# Mutating a nanobody against a CMP/dCMP-type deaminase

The target is a CMP/dCMP-type deaminase domain-containing protein from Hyphomicrobiales.

Target sequence: MTDMLLALDVAGQSPNKVRQVGACLRLSDGTVITACNTFPAGVQDLPERHEGDGRFVWMEHAERHAIFAAARQGHATAGARLATTFFPCIDCARAIVDAGITCVETPAPAFEDPVWGHSFLRSSVILAEGGVEVRQVSLPES

Starting nanobody: EVQLVESGGGVVQPGGSLRLSCVASRINYIILVMAWYRQTPGNQRDWLATIVLDTLTFYADSVKGRFTVSRDNAKNTVYLQMNSLRPEDTALYYCRDEFHSYWGQGTLVTVSS

Modelled complex:
């Protein structure tokens, strides 16, 4: 739960107007990296990039942002643990498996979600086949 | 084409237990993601639990700690073990193949108070 509290806190920094997601990546060497879904460094936060499908084009997901931050800092990610405030999508599930993350703490996937449910079905299978332990948590009321 | 068949429903006293089963009509049909739902008259179906392959499980808060979803790959059967049953658990229980959106016909569970 402590890592989930860090993920919830950093989610508040997200510029995404629809869904603010936070992640806390705990590396096996004890390093803690937090990230939210936001624009990659140098990619401009322009008003038109929040409209229509823009948030899906220009912003990176919290999970991958944290993983790539570890890569940029020269940290190994094998054996890491990840807390996320929203269930991983397909792309993030593949990244989690390929990064060697062994445990994900996250809310239960809402398979009926009209936007994300299809992705959650596939990402849940990816995580299961990849041998990733998934610990379901209930988030505090917002 | 594929039919899911629930079984194991019945009448039980409060505090009792039941185990529901869900099996596909085709013996070679692979169920990747299976979920259990329940419905009372006049209401929408409520999600209860999901099992992904035979490893990952997720539960609604209302049943967590009392219900357990599991799978027997040899029988290609998914189970819902229901413990500490309450009168409010009285409902028609359905299994659903989430990937293909197939529903079973339902099995009735009645918890008498």

The site is a largely hydrophobic patch on the target. Helical residues Leu121, Arg122, Ser124, Val125, Leu127 and Ala128 form one part, joined by strand residues Val134 and Gln136 and loop residues including Phe87, Ala108, Pro109 and Phe111.

The starting nanobody covers much of this with CDR2, while its Val33 (CDR1), Glu98 and Phe99 (both CDR3) gather around target Leu121. Numbering runs sequentially along each chain, with no antibody scheme applied. All structures and binding effects here come from computed models of the complex, not from measurements. Each variant is compared with the reference, meaning the best design so far.

## 1. Leu56 to Ile

Changing Leu56 to Ile in CDR2 is predicted to strengthen binding, and this variant becomes the reference. Both side chains rest against target Leu127, Ala128 and Val134, so the contacts alone don't explain the gain. Isoleucine is equally large but branches closer to the backbone, and that shape may fit better between helix and strand.

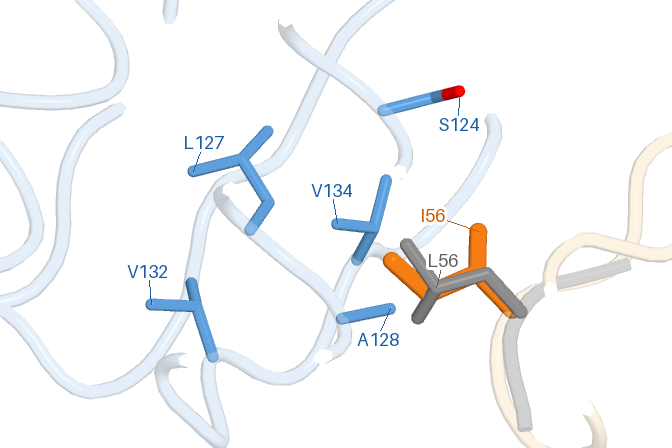
Leu56 to Ile, with the old side chain in gray, the new one in orange, and target residues including Leu127, Ala128 and Val134 in blue. Dashes in these pictures mark polar contacts in a single prediction; the text follows the consensus of the predictions, so the two can differ.

## 2. Ile56 to Phe and Phe58 to Arg

With Ile56 to Phe and Phe58 to Arg, both in CDR2, the nanobody is a far poorer predicted binder. In the reference, its Phe58 lies against target Phe87, Ala108, Pro109, Val134 and Gln136, next to the patch under Ile56. The variant cannot be placed reliably on the target. A charge in such nonpolar surroundings is a plausible cause, although extra bulk at 56 could contribute.

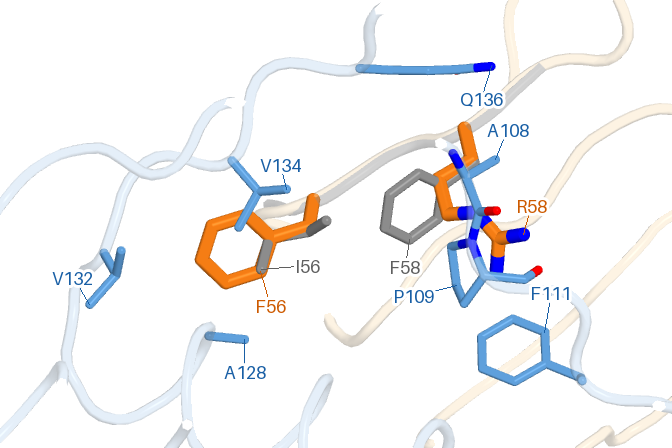
Phe58 to Arg and Ile56 to Phe, laid onto the reference pose near target Pro109, Phe111, Ala128 and Val134.

## 3. Val33 to Phe and Phe58 to Leu

Pairing Val33 to Phe in CDR1 with Phe58 to Leu in CDR2 is predicted to weaken binding greatly. Val33 touches target Phe111 and Leu121 in the reference, but the variant has no dependable binding mode. Both replacements are hydrophobic, which suggests a problem of shape: a ring may crowd position 33, and leucine may underfill the space at 58. The two effects can't be separated here.

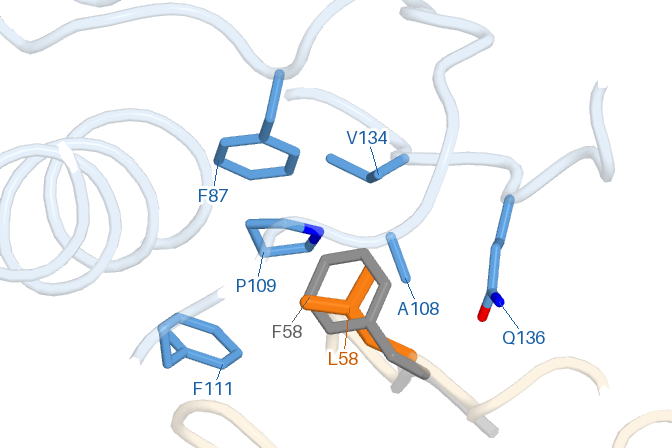
Phe58 to Leu, shown with target Phe87, Ala108, Pro109 and Val134.

## 4. Arg96 to His

Mutating Arg96 to His in CDR3 leaves predicted binding about the same, so the reference keeps arginine. Arg96 forms a salt bridge with target Glu112, whereas the shorter, mostly neutral histidine makes no consistent contact. The bridge seems to add little overall, perhaps because pairing the charges barely repays the cost of removing their water.

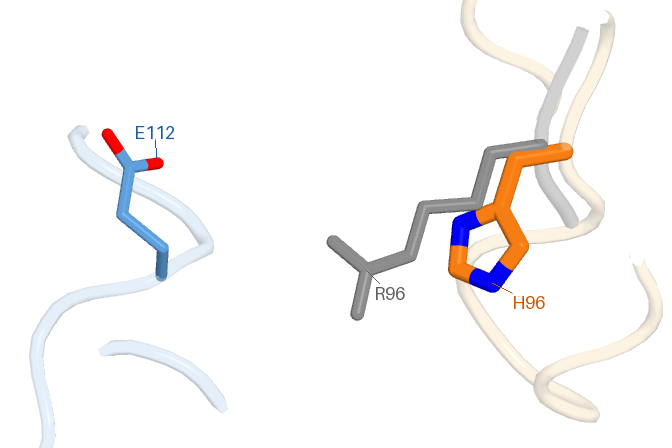
Arg96 to His beside target Glu112.

## 5. Ile56 to Arg and Phe99 to Val

The variant carrying Ile56 to Arg in CDR2 and Phe99 to Val in CDR3 is a much poorer predicted binder, and its position on the target is uncertain. The original residues cover separate stretches of the target helix, with Ile56 on Leu127 and Ala128, and Phe99 on Leu121, Arg122 and Val125. Arginine brings charge to a nonpolar spot, while valine lacks the ring's reach. Either or both could be responsible.

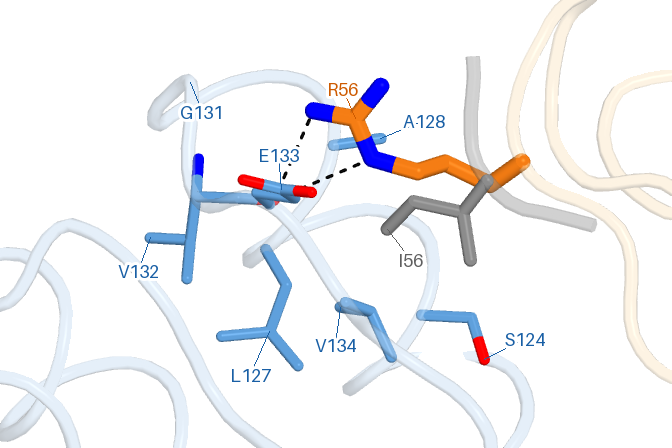
Ile56 to Arg, shown with target Leu127, Ala128, Glu133 and Val134.

## 6. Phe58 to Asp

On its own, Phe58 to Asp is predicted to weaken binding severely. The ring that spanned target Phe87, Ala108, Pro109 and Val134 is gone, and no trustworthy complex emerges. This single mutation shows that the CDR2 position matters in itself. Aspartate probably fails both because it is too small to cover the patch and because its charge is costly to bury.

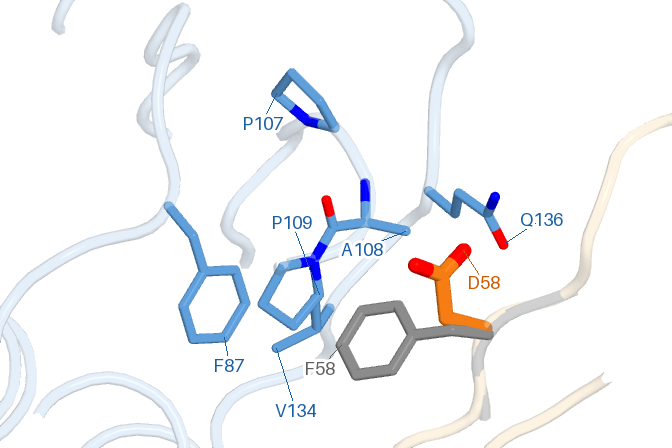
Phe58 to Asp, overlaid on the reference pose with target Phe87, Ala108, Pro109 and Val134.

## 7. Thr50 to Pro and Val52 to Pro

Introducing Thr50 to Pro and Val52 to Pro into CDR2 gives a far poorer predicted binder. Thr50 ordinarily meets target Phe111, and Val52 sits on target Ser124 and Val125, but the variant finds no convincing placement. Proline restricts the backbone and lacks an amide hydrogen, so the pair may distort the strand that presents CDR2. The reference still carries only Leu56 to Ile.

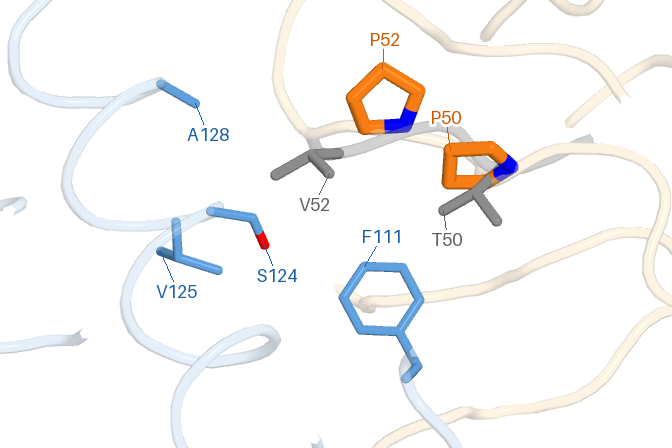
Val52 to Pro and Thr50 to Pro, superimposed on the reference pose near target Phe111, Ser124 and Val125.

## 8. Glu98 to Met

In CDR3, Glu98 to Met yields a better predicted binder and joins Ile56 in the reference. The glutamate touches target Leu121 but also sits near target Glu112, putting two negative charges close together. Methionine keeps the Leu121 contact and reaches target Phe111 as well. The gain probably reflects relief of that repulsion, added nonpolar packing, or both.

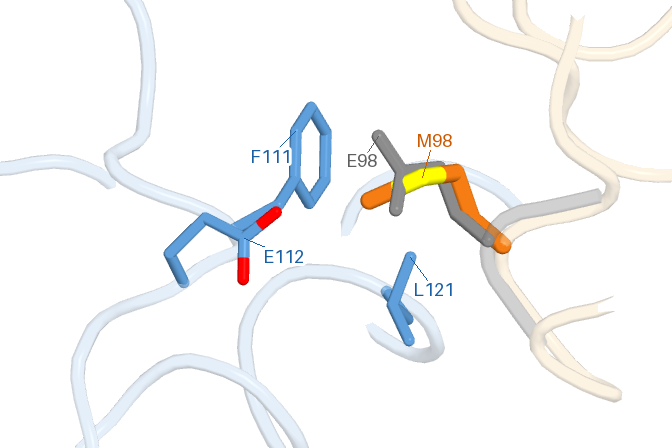
Glu98 to Met among target Phe111, Glu112 and Leu121.

## 9. Tyr29 to His

Predicted binding is essentially unchanged by Tyr29 to His in CDR1, and the mutation is not kept. Neither ring makes lasting contact with the target. Elsewhere, nanobody Leu53 picks up a contact with target Glu129, with no evident benefit.

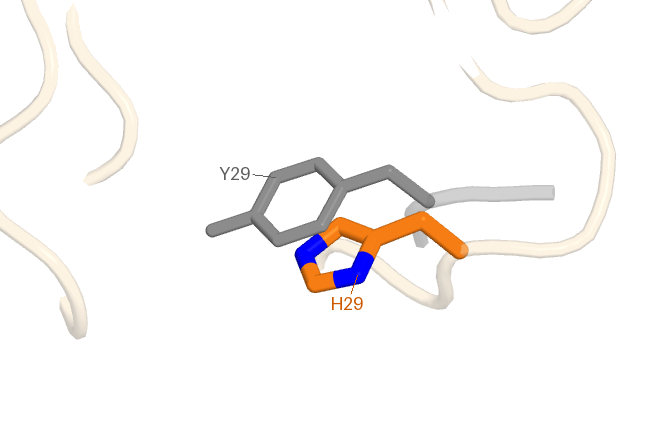
Tyr29 to His, with no target residue close enough to draw.

## 10. Ile31 to Met

Ile31 to Met, also in CDR1, makes neither a better nor a poorer predicted binder, so isoleucine stays. Neither side chain engages the target steadily. Methionine's extra reach presumably offers little without a surface to settle against.

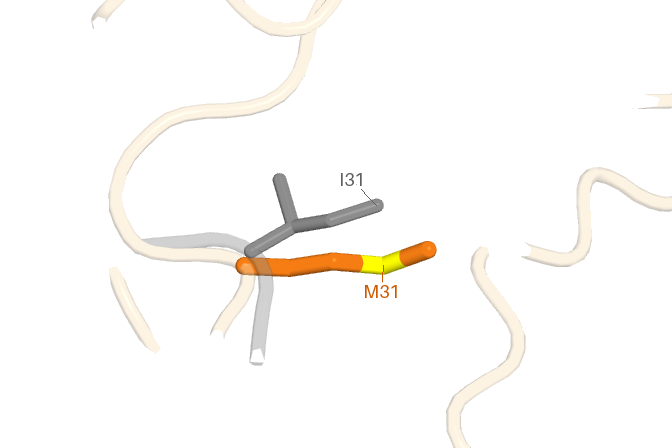
Ile31 to Met, with no target residue within drawing range.

## 11. His100 to Tyr

Switching His100 to Tyr in CDR3 has little effect on predicted binding and is not carried forward. Although the neighboring Phe99 lies on the target helix, neither histidine nor tyrosine holds a contact from position 100. Being next to an interface residue in sequence does not put a side chain in the interface.

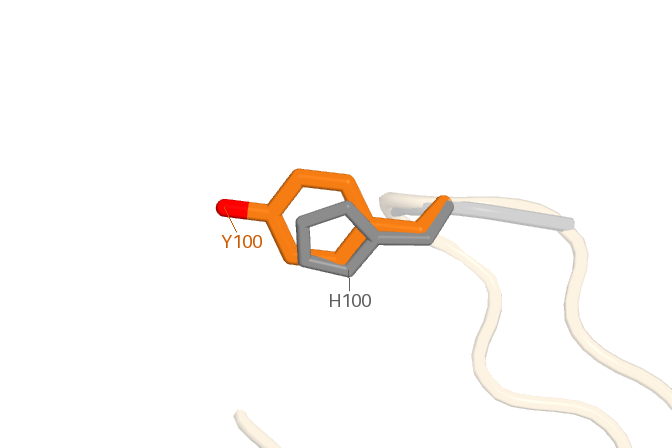
His100 to Tyr, with no target residue near enough to appear.

## 12. Val33 to Tyr

The CDR1 mutation Val33 to Tyr is predicted to weaken binding sharply. Valine touches target Leu121, while tyrosine touches both Leu121 and Val125, and nanobody Trp47 gains a contact with target Phe111. However, nanobody Phe58 loses target Gln136, and nanobody Phe99 loses target Arg122.

The larger ring may wedge the surfaces out of their preferred alignment, a reading that also fits Phe33 in variant 3. New contacts can come with a worse overall fit, and the reference keeps valine.

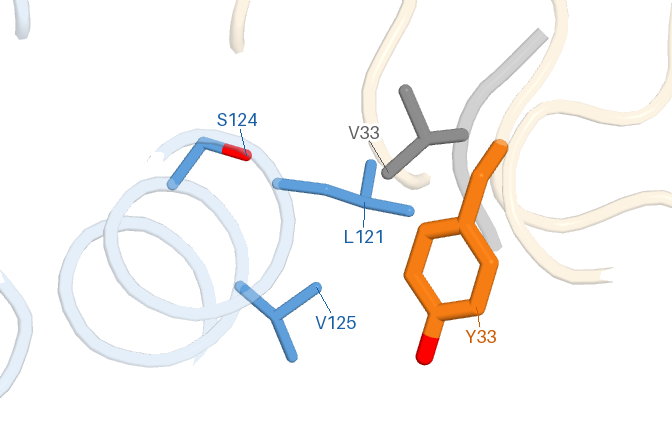
Val33 to Tyr beside target Leu121, Ser124 and Val125.

## 13. Leu53 to Arg and Phe58 to Gly

Together, Leu53 to Arg and Phe58 to Gly in CDR2 make a much poorer predicted binder, with no well-defined complex. In the reference, Leu53 rests on target Ala128, and the broad patch under Phe58 now includes target Phe111. Glycine removes all of the ring's packing and loosens the backbone. That is a likely cause given variant 6, but the arginine's share is unknown.

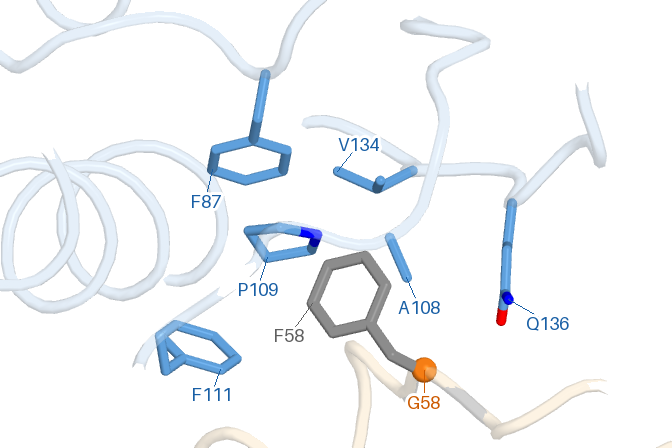
Phe58 to Gly, laid onto the reference pose with target Phe87, Pro109, Phe111 and Val134.

## 14. Ile30 to Pro and Asp54 to Asn

Combining Ile30 to Pro in CDR1 with Asp54 to Asn in CDR2 is predicted to strengthen binding, and both enter the reference. Neither position contacts the target consistently, before or after. The gains appear nearby, where nanobody Leu32 now meets target Val125 and nanobody Leu53 meets target Glu129.

Proline may steady CDR1, and asparagine may ease the approach to Glu129 by removing a negative charge. Neither mutation can be credited alone, and the Glu129 contact also appears in variant 9 without an improvement.

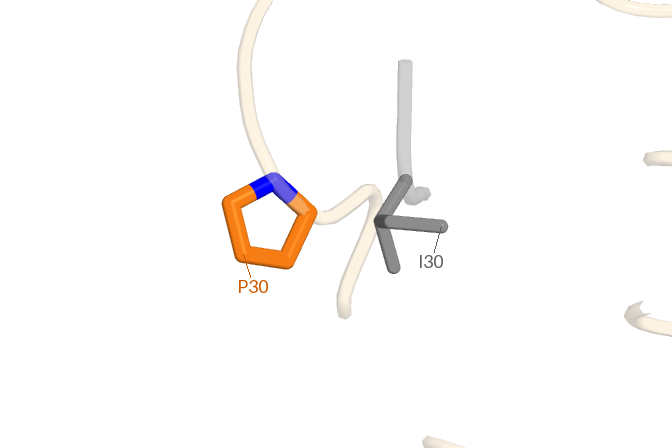
Ile30 to Pro, with no target residue close enough to show.

## 15. Phe58 to Tyr

Phe58 to Tyr produces a poorer predicted binder, so CDR2 keeps its phenylalanine. The new ring still lies against target Phe87, Pro109, Phe111 and Val134 but loses Ala108. The penalty is milder than with aspartate, plausibly because most of the aromatic packing survives. The added hydroxyl may shift the ring or be awkward to bury.

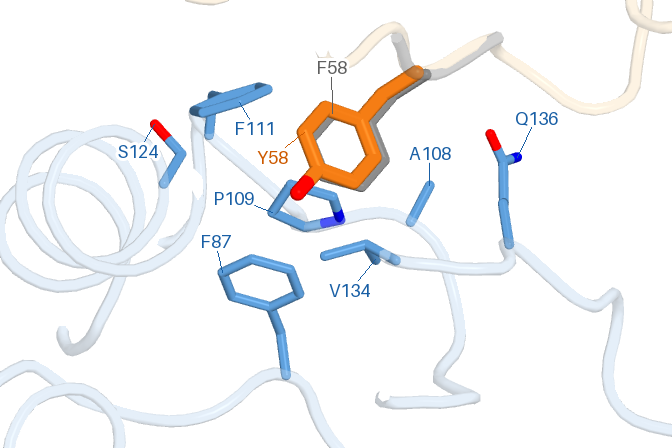
Phe58 to Tyr among target Phe87, Ala108, Pro109, Phe111 and Val134.

## 16. Ile56 to Phe and Phe58 to Ile

Swapping two CDR2 side chains, Ile56 to Phe and Phe58 to Ile, is predicted to weaken binding, and the reference stands. Position 56 keeps target Ala128 and Val134 but trades Leu127 for Ser124. Position 58 keeps target Ala108, Pro109 and Phe111 but no longer reaches Phe87 or Val134. Nanobody Thr55 gains a contact with target Ala128. Since the composition is identical, the result suggests that the placement of hydrophobic bulk matters.

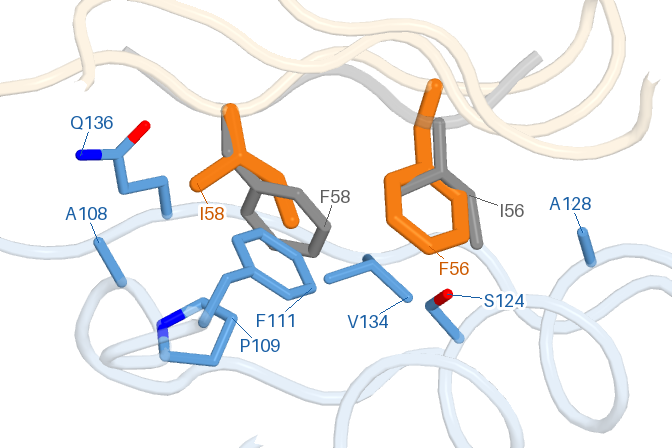
Phe58 to Ile and Ile56 to Phe, shown with target Pro109, Phe111, Ser124, Ala128 and Val134.

## The best design

The overall best is variant 14, which carries Ile30 to Pro, Asp54 to Asn, Leu56 to Ile and Glu98 to Met. It is a far better predicted binder than the starting nanobody, and its interface is modelled with confidence.

Final sequence: EVQLVESGGGVVQPGGSLRLSCVASRINYPILVMAWYRQTPGNQRDWLATIVLNTITFYADSVKGRFTVSRDNAKNTVYLQMNSLRPEDTALYYCRDMFHSYWGQGTLVTVSS

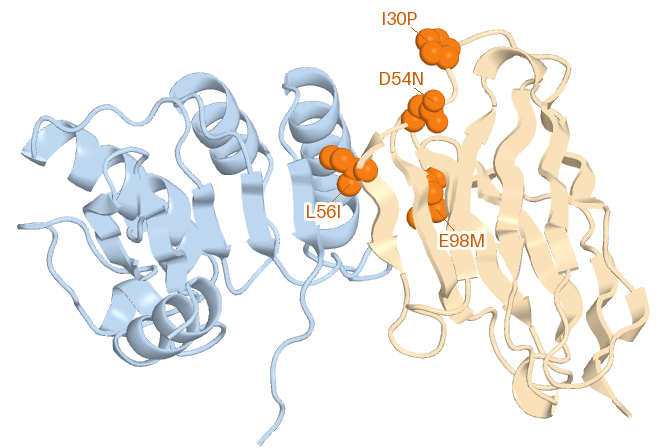
The whole final complex, with the target in pale blue, the nanobody in pale orange and the side chains that differ from the start as orange spheres.

## What this target wants from a binder

The predictions favor a closely fitted hydrophobic interface built around nanobody Phe58, which covers target Phe87, Ala108, Pro109, Phe111 and Val134. Beside it, Ile56 suits target Leu127, Ala128 and Val134. Around target Leu121, the favored arrangement is a small Val33, an uncharged Met98 and an aromatic Phe99. Nanobody Thr50, Val52 and Leu53 add further packing, although they and Phe99 are only mutated in pairs, so their individual needs are less certain.

Polar contacts complete the modelled interface. Nanobody Tyr37 and Arg96 engage target Glu112, though the arginine's salt bridge appears dispensable. Nanobody Tyr59 and Lys64 hydrogen-bond to target Gln136, and nanobody Asp61 to target Ser138. The nanobody's Pro30 and Asn54 are favored as a pair, apparently acting through their neighbors.

On the nanobody, the predictions argue against replacing Phe58, even with tyrosine, against a large ring at 33, and against a negative charge at 98. More tentatively, they also disfavor arginine at 53 or 56 and proline at 50 or 52.